The target is the Mutator mutT protein (8-oxo-dGTPase) from Acetoanaerobium.

Target sequence: MILSTHCYIERDDQILMMHRIKKKNDIHMNRWVGLGGKMNPGETPEQCIIREIYEESNLKANSVKLHGFITFPDFMGDNDWYMFLFSCDDFSGDVIENEEGKLKWISKSDINQLNMLEGDKIFMEWMNKYNFFTARFTYKDDDLIDYSLDTII

Starting binder, the first template: SRLTPEEVAEILRIFIDMFQSWSRQLVAALAAGAGGAEVEFLRQQIEAARKFIRRIAAKNGVPPSEYEEYLRDLAQ

This is the structural model for those sequences.
């Protein structure tokens, strides 16, 4: 079991996106993603995402909003991945890139044109539509082969 | 099943901790006279956590006696 967090940081009509170009064994290689990472032992999901935002962007998130909990069965081989999905529109500081990838503010109208995993486009739409959801996304390699929306609040 | 009983318990603990944290934030917000939008947000999060805990527990054969006591109202 892998527990992880993922966040879309928002400013005006823009989202801070990371272009993953620095790891060759990464399913997200040459893809655009939100910020996040694996939870450390003893972290809450909020503690994890605030730490990951700071480590990856130098931004200090003042608050984050939980939108969902997503399961990825057998993601990239032999582990089930579980992801806490957040947004953040209240932060301070200036963006400083780290070694994970290049960061860019992307207009919300341009998001669907980015090279993203297909499931990411789907649950980003659900974040705009629902207050909270749980879901499952099943990949074979980088192909989305099945998904379900389980709980809607 | 891909989840072991230990892994189920870990997911339940995480969501129970979130439920309790949001419940304490709601009590504090009400005491401070916070606006309706903040209160509504916290109530939705608390209810979502409660529903998820119960569903995951039922799917994995975890009896209510192992978790329902942690879902009690903090205003007792």
């Amino acid at each position: 079991m892998i527990l992880s967090t993922h966040c879309y940081i928002e400013r005006d009509d823009q989202i801070l996106m990371m272009h993953r170009i620095k790891k060759k064994n990464d399913i997200h290689m040459n893809r655009w993603v939100g910020l996040g990472g694996k939870m450390n032992p003893g972290e809450t999901p909020e503690q994890c995402i605030i730490r990951e935002i700071y480590e990856e962007s130098n931004l200090k998130a003042n608050s984050v909003k939980l939108h969902g909990f997503i399961t990825f069965p057998d993601f990239m081989g032999d582990n089930d991945w579980y992801m806490f999905l957040f947004s953040c529109d209240d932060f301070s500081g200036d963006v400083i890139e780290n070694e994970e990838g290049k960061l860019k503010w992307i207009s919300k109208s341009d998001i669907n044109q980015l090279n993203m995993l297909e499931g990411d486009k789907i649950f980003m739409e659900w974040m705009n539509k629902y207050n909270f959801f749980t879901a499952r996304f099943t990949y074979k390699d980088d192909d989305l082969i099945d998904y379900s929306l389980d709980t809607i609040i | 099943s891909r989840l072991t009983p230990e892994e189920v318990a870990e997911i339940l603990r995480i969501f129970i901790d979130m439920f309790q944290s949001w419940s304490r934030q709601l009590v504090a917000a009400l005491a401070a006279g916070a606006g309706g939008a903040e209160v509504e947000f916290l109530r939705q999060q608390i209810e979502a956590a409660r529903k998820f805990i119960r569903r995951i527990a039922a799917k994995n054969g975890v009896p209510p006696s192992e978790y329902e006591e942690y879902l009690r109202d903090l205003a007792q």

Nothing here was measured in a laboratory: the structures are computed, and so is every outcome, each judged by how a structure prediction model rated the interface.

Variant 1: F to L at position 15

Problem: Position 15 lies on the binder's helix 1. The substitution replaces an aromatic ring with a smaller aliphatic side chain. How does the interface respond?

Solution: Predicted affinity is lower, so the template keeps F15. In the template, F15 rests against target F69 and F84. The model does not place L15 with confidence, so its contacts are unknown. A likely reason is the loss of an aromatic side chain that suits two aromatic neighbors.

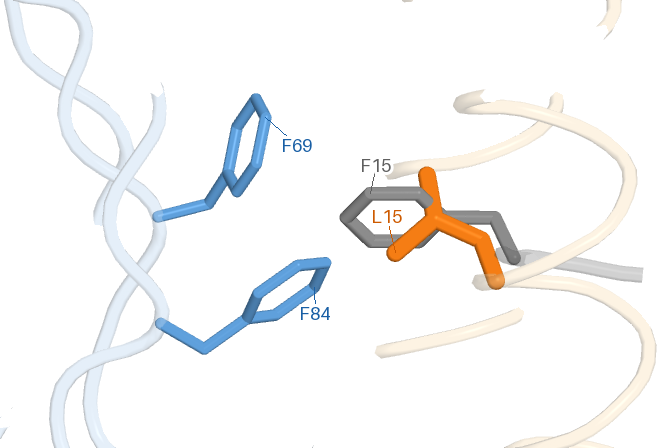
F to L at position 15, with the old side chain gray, the new one orange and target residues F69 and F84 blue. Each close-up shows one of several predicted models, with close polar atoms joined by dashes; the text counts only contacts that most of the models share.

Variant 2: A to I at position 48

Problem: Position 48 is on helix 2. Alanine gives way to the much bulkier isoleucine. Is there a use for the extra size?

Solution: The modelled interface improves greatly, and I48 joins the template. A48 touches target F132 and I153; I48 keeps only F132. Elsewhere, I11 gains F69 and F15 gains F132, while E7 and Q44 lose hydrogen bonds to the target. The count of contacts at position 48 doesn't explain the gain, but a larger nonpolar side chain probably fills the space beside F132 better.

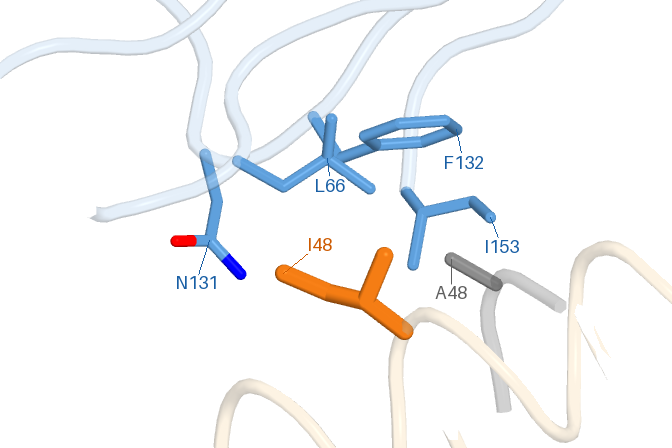
A to I at position 48, with target residues L66, N131, F132 and I153.

Variant 3: E to V at position 10

Problem: Position 10 is on helix 1. The substitution removes a negative charge and leaves a short nonpolar side chain. Does that help?

Solution: This one is predicted to weaken binding, and E10 stays. Both E10 and V10 touch target M1, so the listed contacts do not separate them. The loss of a polar side chain may be what costs, though the model shows no specific bond to prove it.

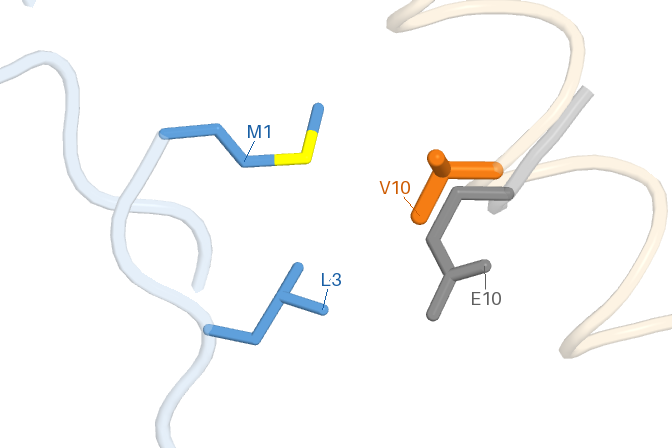
E to V at position 10, with target residues M1 and L3.

Variant 4: E to D at position 7, W to Q at position 22

Problem: Both positions are on helix 1. One substitution only shortens an acid; the other swaps a large aromatic for a polar amide. What is their joint effect?

Solution: Predicted affinity is much lower, and neither is kept. E7 touches target M1, and W22 makes slight contact with target E46 and L66. Neither replacement is placed with confidence. Losing the large W22 looks like the greater disturbance, but the pair was tried together, so the blame can't be divided.

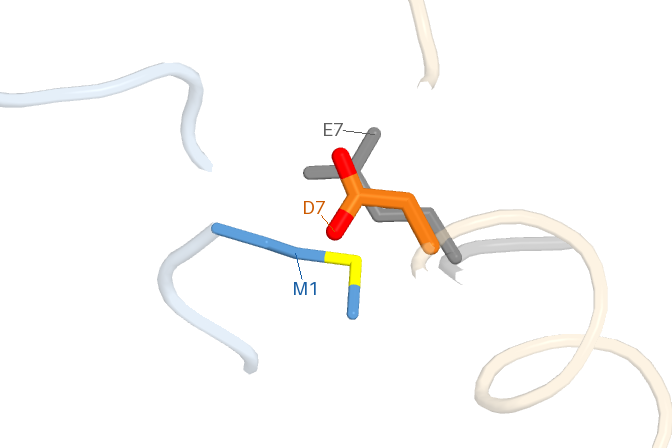
E to D at position 7, with target residue M1.

Variant 5: E to R at position 38, Q to E at position 44

Problem: Both positions are on helix 2, and a negative charge is removed at one and added at the other. Does the exchange matter?

Solution: The modelled interface improves, and both substitutions enter the template. Q44 only grazes target N131, whereas E44 hydrogen-bonds to it. Position 38 goes from no steady contact to a marginal one with target S63. I14 also gains L3, and M18 gains L66. A negative charge at 44 may suit a region that includes target K65, though the two effects are not separated.

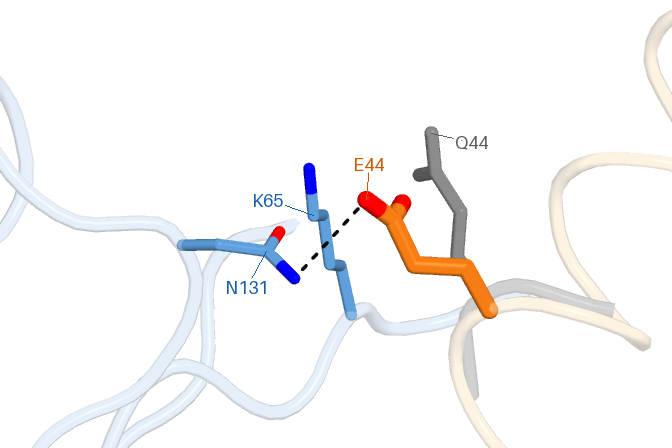
Q to E at position 44, with target residues K65 and N131.

Variant 6: E to R at position 44, I to A at position 48

Problem: Two helix 2 positions change again: 44 reverses its charge, and 48 returns to alanine. What follows?

Solution: Binding is predicted to weaken severely, so E44 and I48 remain. R44 loses the hydrogen bond to target N131 and keeps only a faint contact. A48 still touches F132, but with less bulk. I14 loses L3, while E7 and E10 each gain a contact. Both the reversed charge and the lost size could contribute.

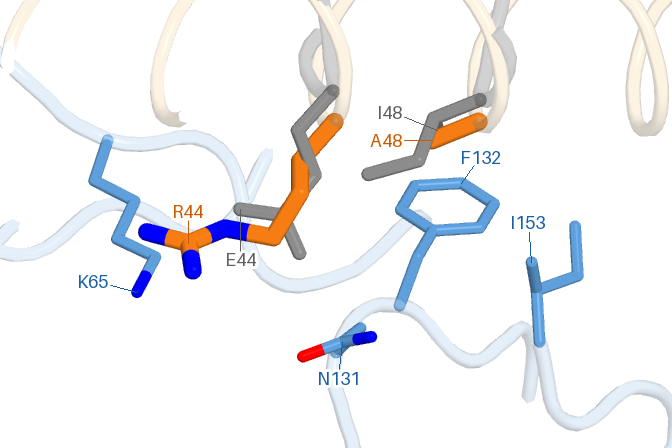
I to A at position 48 and E to R at position 44, with target residues K65, N131, F132 and I153.

Variant 7: E to F at position 10, E to I at position 44, K to L at position 51

Problem: One helix 1 position and two on helix 2 trade charged side chains for nonpolar ones. Does a greasier surface bind better?

Solution: The modelled interface deteriorates badly, and the template is unchanged. F10 touches target L3 as well as M1, yet that brings no net benefit. I44 has no steady contact where E44 had bonded to N131, and L51 keeps K51's contact with I153. The loss of charge at 44 is a plausible cause, but three changes are mixed here.

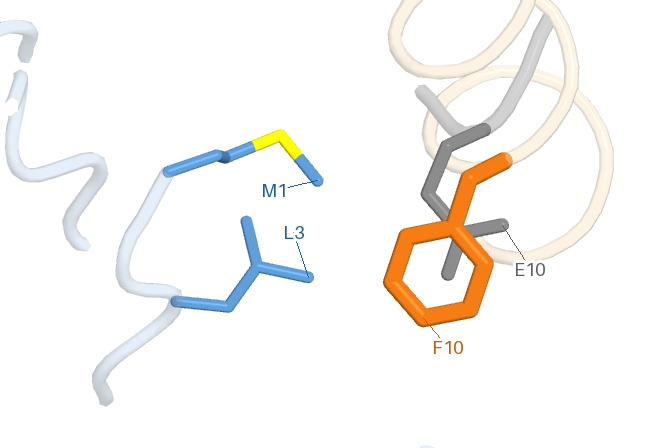
E to F at position 10, with target residues M1 and L3.

Variant 8: E to V at position 7, F to Q at position 41

Problem: On helix 1 an acid becomes nonpolar; on helix 2 an aromatic becomes polar. Do these opposite moves pay?

Solution: Predicted affinity is higher, and V7 and Q41 are carried forward. E7 touches target M1; V7 reaches both M1 and Y82, although I11 loses Y82. F41 lies against target K65, while the Q41 side chain hydrogen-bonds to the backbone of V64. A nonpolar side chain plausibly suits M1 and Y82, but the shares of the two substitutions are unknown.

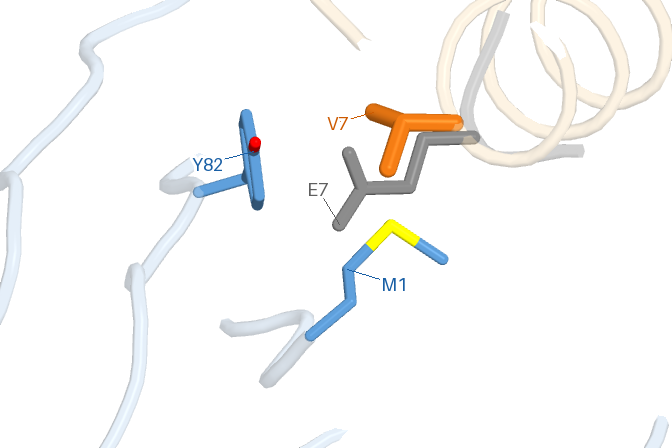
E to V at position 7, with target residues M1 and Y82.

Variant 9: K to R at position 51, E to D at position 69

Problem: Position 51 is on helix 2 and 69 on helix 3. Both substitutions preserve charge. Is either noticed?

Solution: Predicted affinity is essentially unchanged, so the template stands. R51 touches target I153 just as K51 does, and position 69 has no steady contact before or after. Keeping the same charges probably explains the indifference.

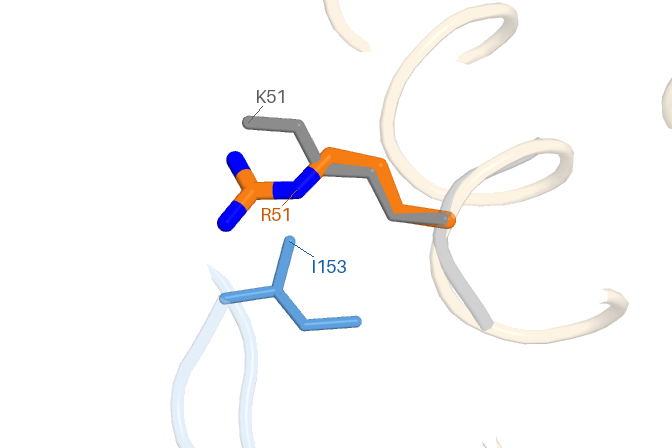
K to R at position 51, with target residue I153.

Variant 10: M to V at position 18

Problem: Position 18 is on helix 1. Long, flexible methionine becomes short, branched valine. Can the interface absorb this?

Solution: It can't, according to the model: predicted affinity is much lower, and M18 stays. M18 touches target P45, L66 and F84, but V18 keeps only P45. F15 also loses F132. New contacts from I11 to Y82 and from Q45 to the backbone of L66 do not make up for this. Valine is probably too short.

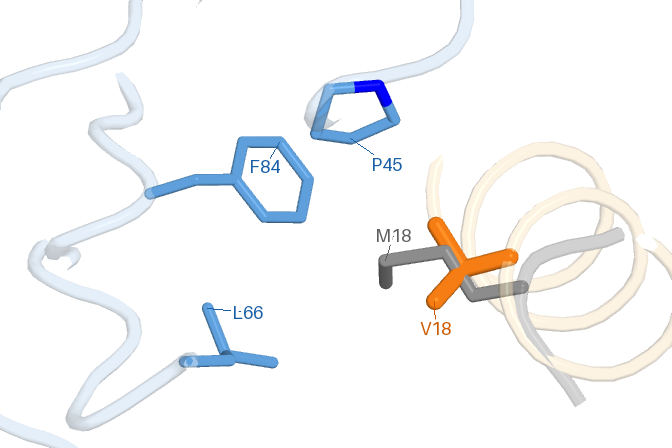
M to V at position 18, with target residues P45, L66 and F84.

Variant 11: F to H at position 19, K to R at position 51

Problem: Position 19, on helix 1, becomes more polar, while 51 on helix 2 keeps its positive charge. What changes?

Solution: No real change is predicted, and neither substitution is adopted. Position 19 has no steady contact with the target in either form, which fits the result. R51 again touches I153 as K51 does. Q45 gains a hydrogen bond to the backbone of L66, without visible benefit.

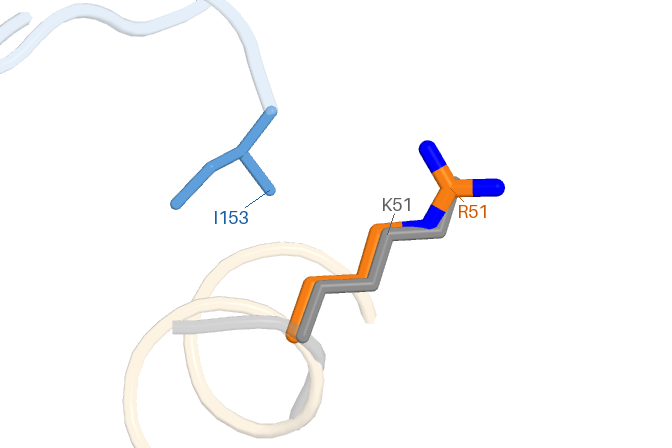
K to R at position 51, with target residue I153.

Variant 12: S to Y at position 1, E to Q at position 10

Problem: The binder's first residue, in a loop, becomes a large aromatic, and E10 on helix 1 loses its charge but stays polar. Do they matter?

Solution: The modelled interface is about as good as before, so the template is kept. S1 merely brushes target R136; Y1 touches T71 and R136. Q10 retains the contact with M1, while R55 loses T151. Glutamine's polarity may be enough at position 10, unless the two effects cancel.

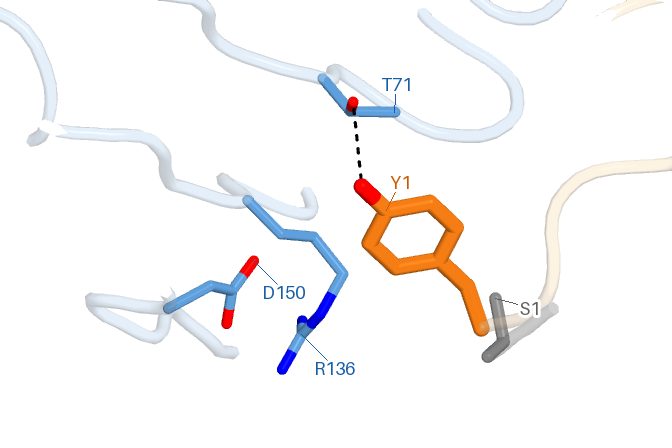
S to Y at position 1, with target residues T71, R136 and D150.

Variant 13: S to N at position 23, K to R at position 51, I to F at position 56

Problem: Position 23 is on helix 1; the others are on helix 2. What does this trio do?

Solution: It is predicted to strengthen binding, and all three enter the template. Positions 23 and 56 have no steady target contact before or after, and R51 still touches I153. I11 gains Y82, but R55 loses T151 and a hydrogen bond to the backbone of I152. These contacts do not explain the gain. K51R made no difference in two earlier pairs, so N23 or F56 may matter more, perhaps within the binder itself.

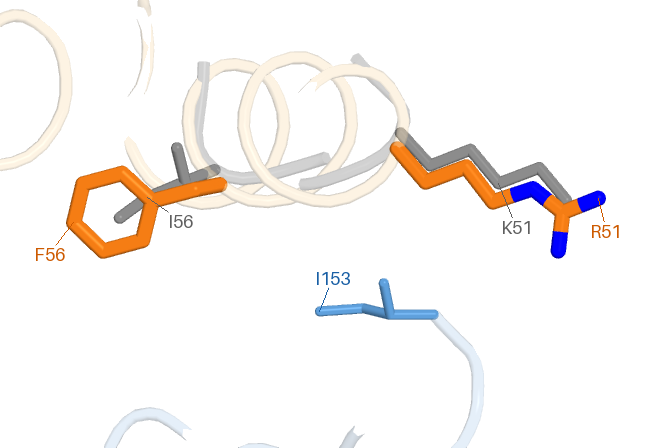
K to R at position 51 and I to F at position 56, with target residue I153.

Variant 14: V to T at position 7, I to T at position 14, M to W at position 18

Problem: Along helix 1, two nonpolar side chains become polar threonines and M18 becomes a bulky aromatic. What is the result?

Solution: Predicted affinity falls sharply, and the template is retained. T7 keeps M1 and Y82, but T14 loses L3 while holding P45 and F84. W18 adds E46 and F86 to M18's contacts. Meanwhile W22 loses E46 and L66, and Q25 loses its hydrogen bond to E46. The bulk of W18 may disturb these neighbors, though the threonines could also contribute.

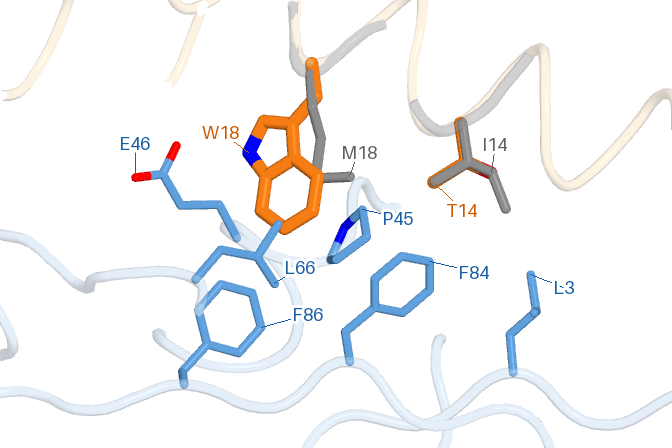
M to W at position 18 and I to T at position 14, with target residues L3, P45, E46, L66, F84 and F86.

Variant 15: M to F at position 18, Q to R at position 25

Problem: Both positions are on helix 1. One receives an aromatic ring, the other a positive charge. Is the interface altered?

Solution: Its predicted strength hardly moves, and neither substitution is kept. F18 retains P45, L66 and F84 and adds E46 and F86. R25 forms a salt bridge with target E46 in place of Q25's hydrogen bond. Against this, I11 loses Y82 and I14 loses L3, which may offset the gains.

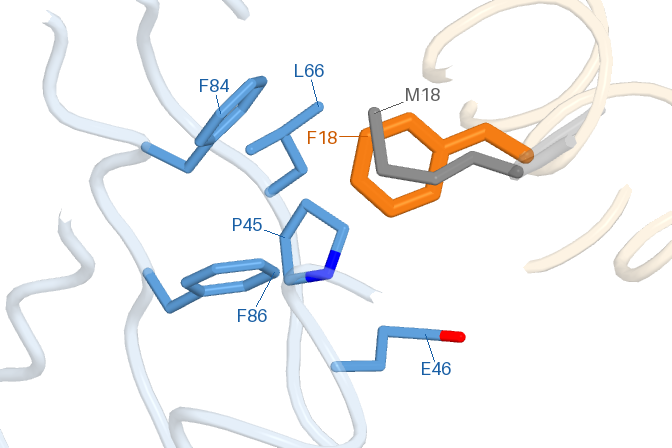
M to F at position 18, with target residues P45, E46, L66, F84 and F86.

Variant 16: N to S at position 23, I to A at position 48

Problem: Helix 1 returns to serine at 23, and helix 2 to alanine at 48. How does the template compare?

Solution: The template is better: this variant is predicted to weaken binding. Position 23 has no steady contact either way. A48 still touches F132, and Q25 loses its hydrogen bond to E46. The smaller side chain at 48 is a reasonable suspect, but the pair leaves this unproven.

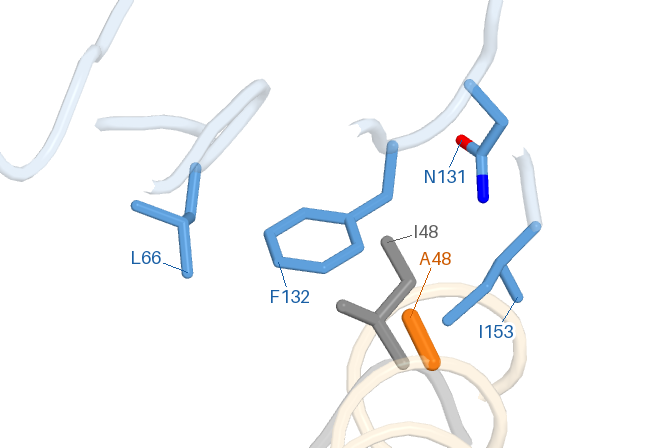
I to A at position 48, with target residues L66, N131, F132 and I153.

Variant 17: R to Y at position 38, I to V at position 48, R to D at position 51

Problem: Three helix 2 positions change: one gains an aromatic, one is trimmed slightly, and one reverses its charge. What is the sum?

Solution: There is no clear change in predicted affinity, so the template remains. Y38 still only skims S63, V48 keeps F132, and D51 keeps I153. Q41 gains K65. Valine, still branched and nonpolar, may be large enough at 48.

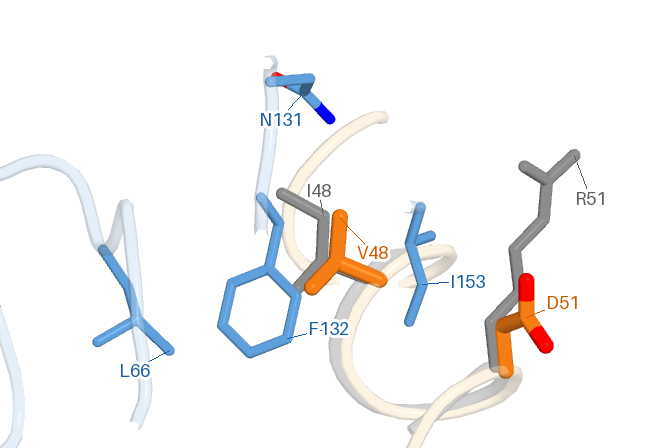
I to V at position 48 and R to D at position 51, with target residues L66, N131, F132 and I153.

The resulting design

The best design is the template set by variant 13. It is predicted to bind much more strongly than the starting binder.

Final binder sequence: SRLTPEVVAEILRIFIDMFQSWNRQLVAALAAGAGGARVEQLREQIEIARRFIRRFAAKNGVPPSEYEEYLRDLAQ

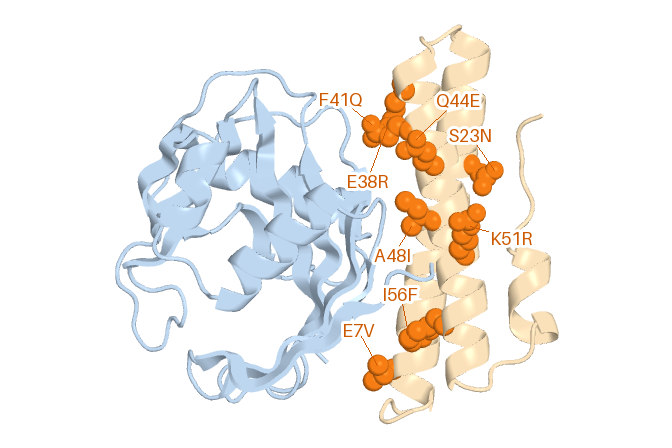
The whole final complex, with the target pale blue, the binder pale orange, and the side chains that differ from the start shown as orange spheres.

What this target wants from a binder

The predictions favor a largely nonpolar helix 1 face. F15 meets F69, F84 and F132, and leucine is a poor substitute. Position 18 needs reach: methionine serves well, phenylalanine seems tolerated, and valine is too short. I11, I14 and W22 complete this surface, while Q25 bonds to E46. At position 7, valine appears to suit M1 and Y82. Position 10 is different: glutamic acid works, glutamine seems acceptable, and valine is worse.

On helix 2, position 48 favors a branched nonpolar side chain against F132; isoleucine clearly beats alanine, and valine may do. Position 44 appears to favor glutamic acid, which pairs with K65 in the final model; arginine and isoleucine there appear only in much weaker combinations. Q41 reaches the backbone of V64, F52 meets F69, F132 and T134, and R55 and K59 pair with D150. Position 51 is permissive, since lysine, arginine and probably aspartic acid all touch I153.

The predictions advise against shrinking the core contacts at 15, 18 and 48, and against assuming that an added contact or more greasy surface means stronger binding.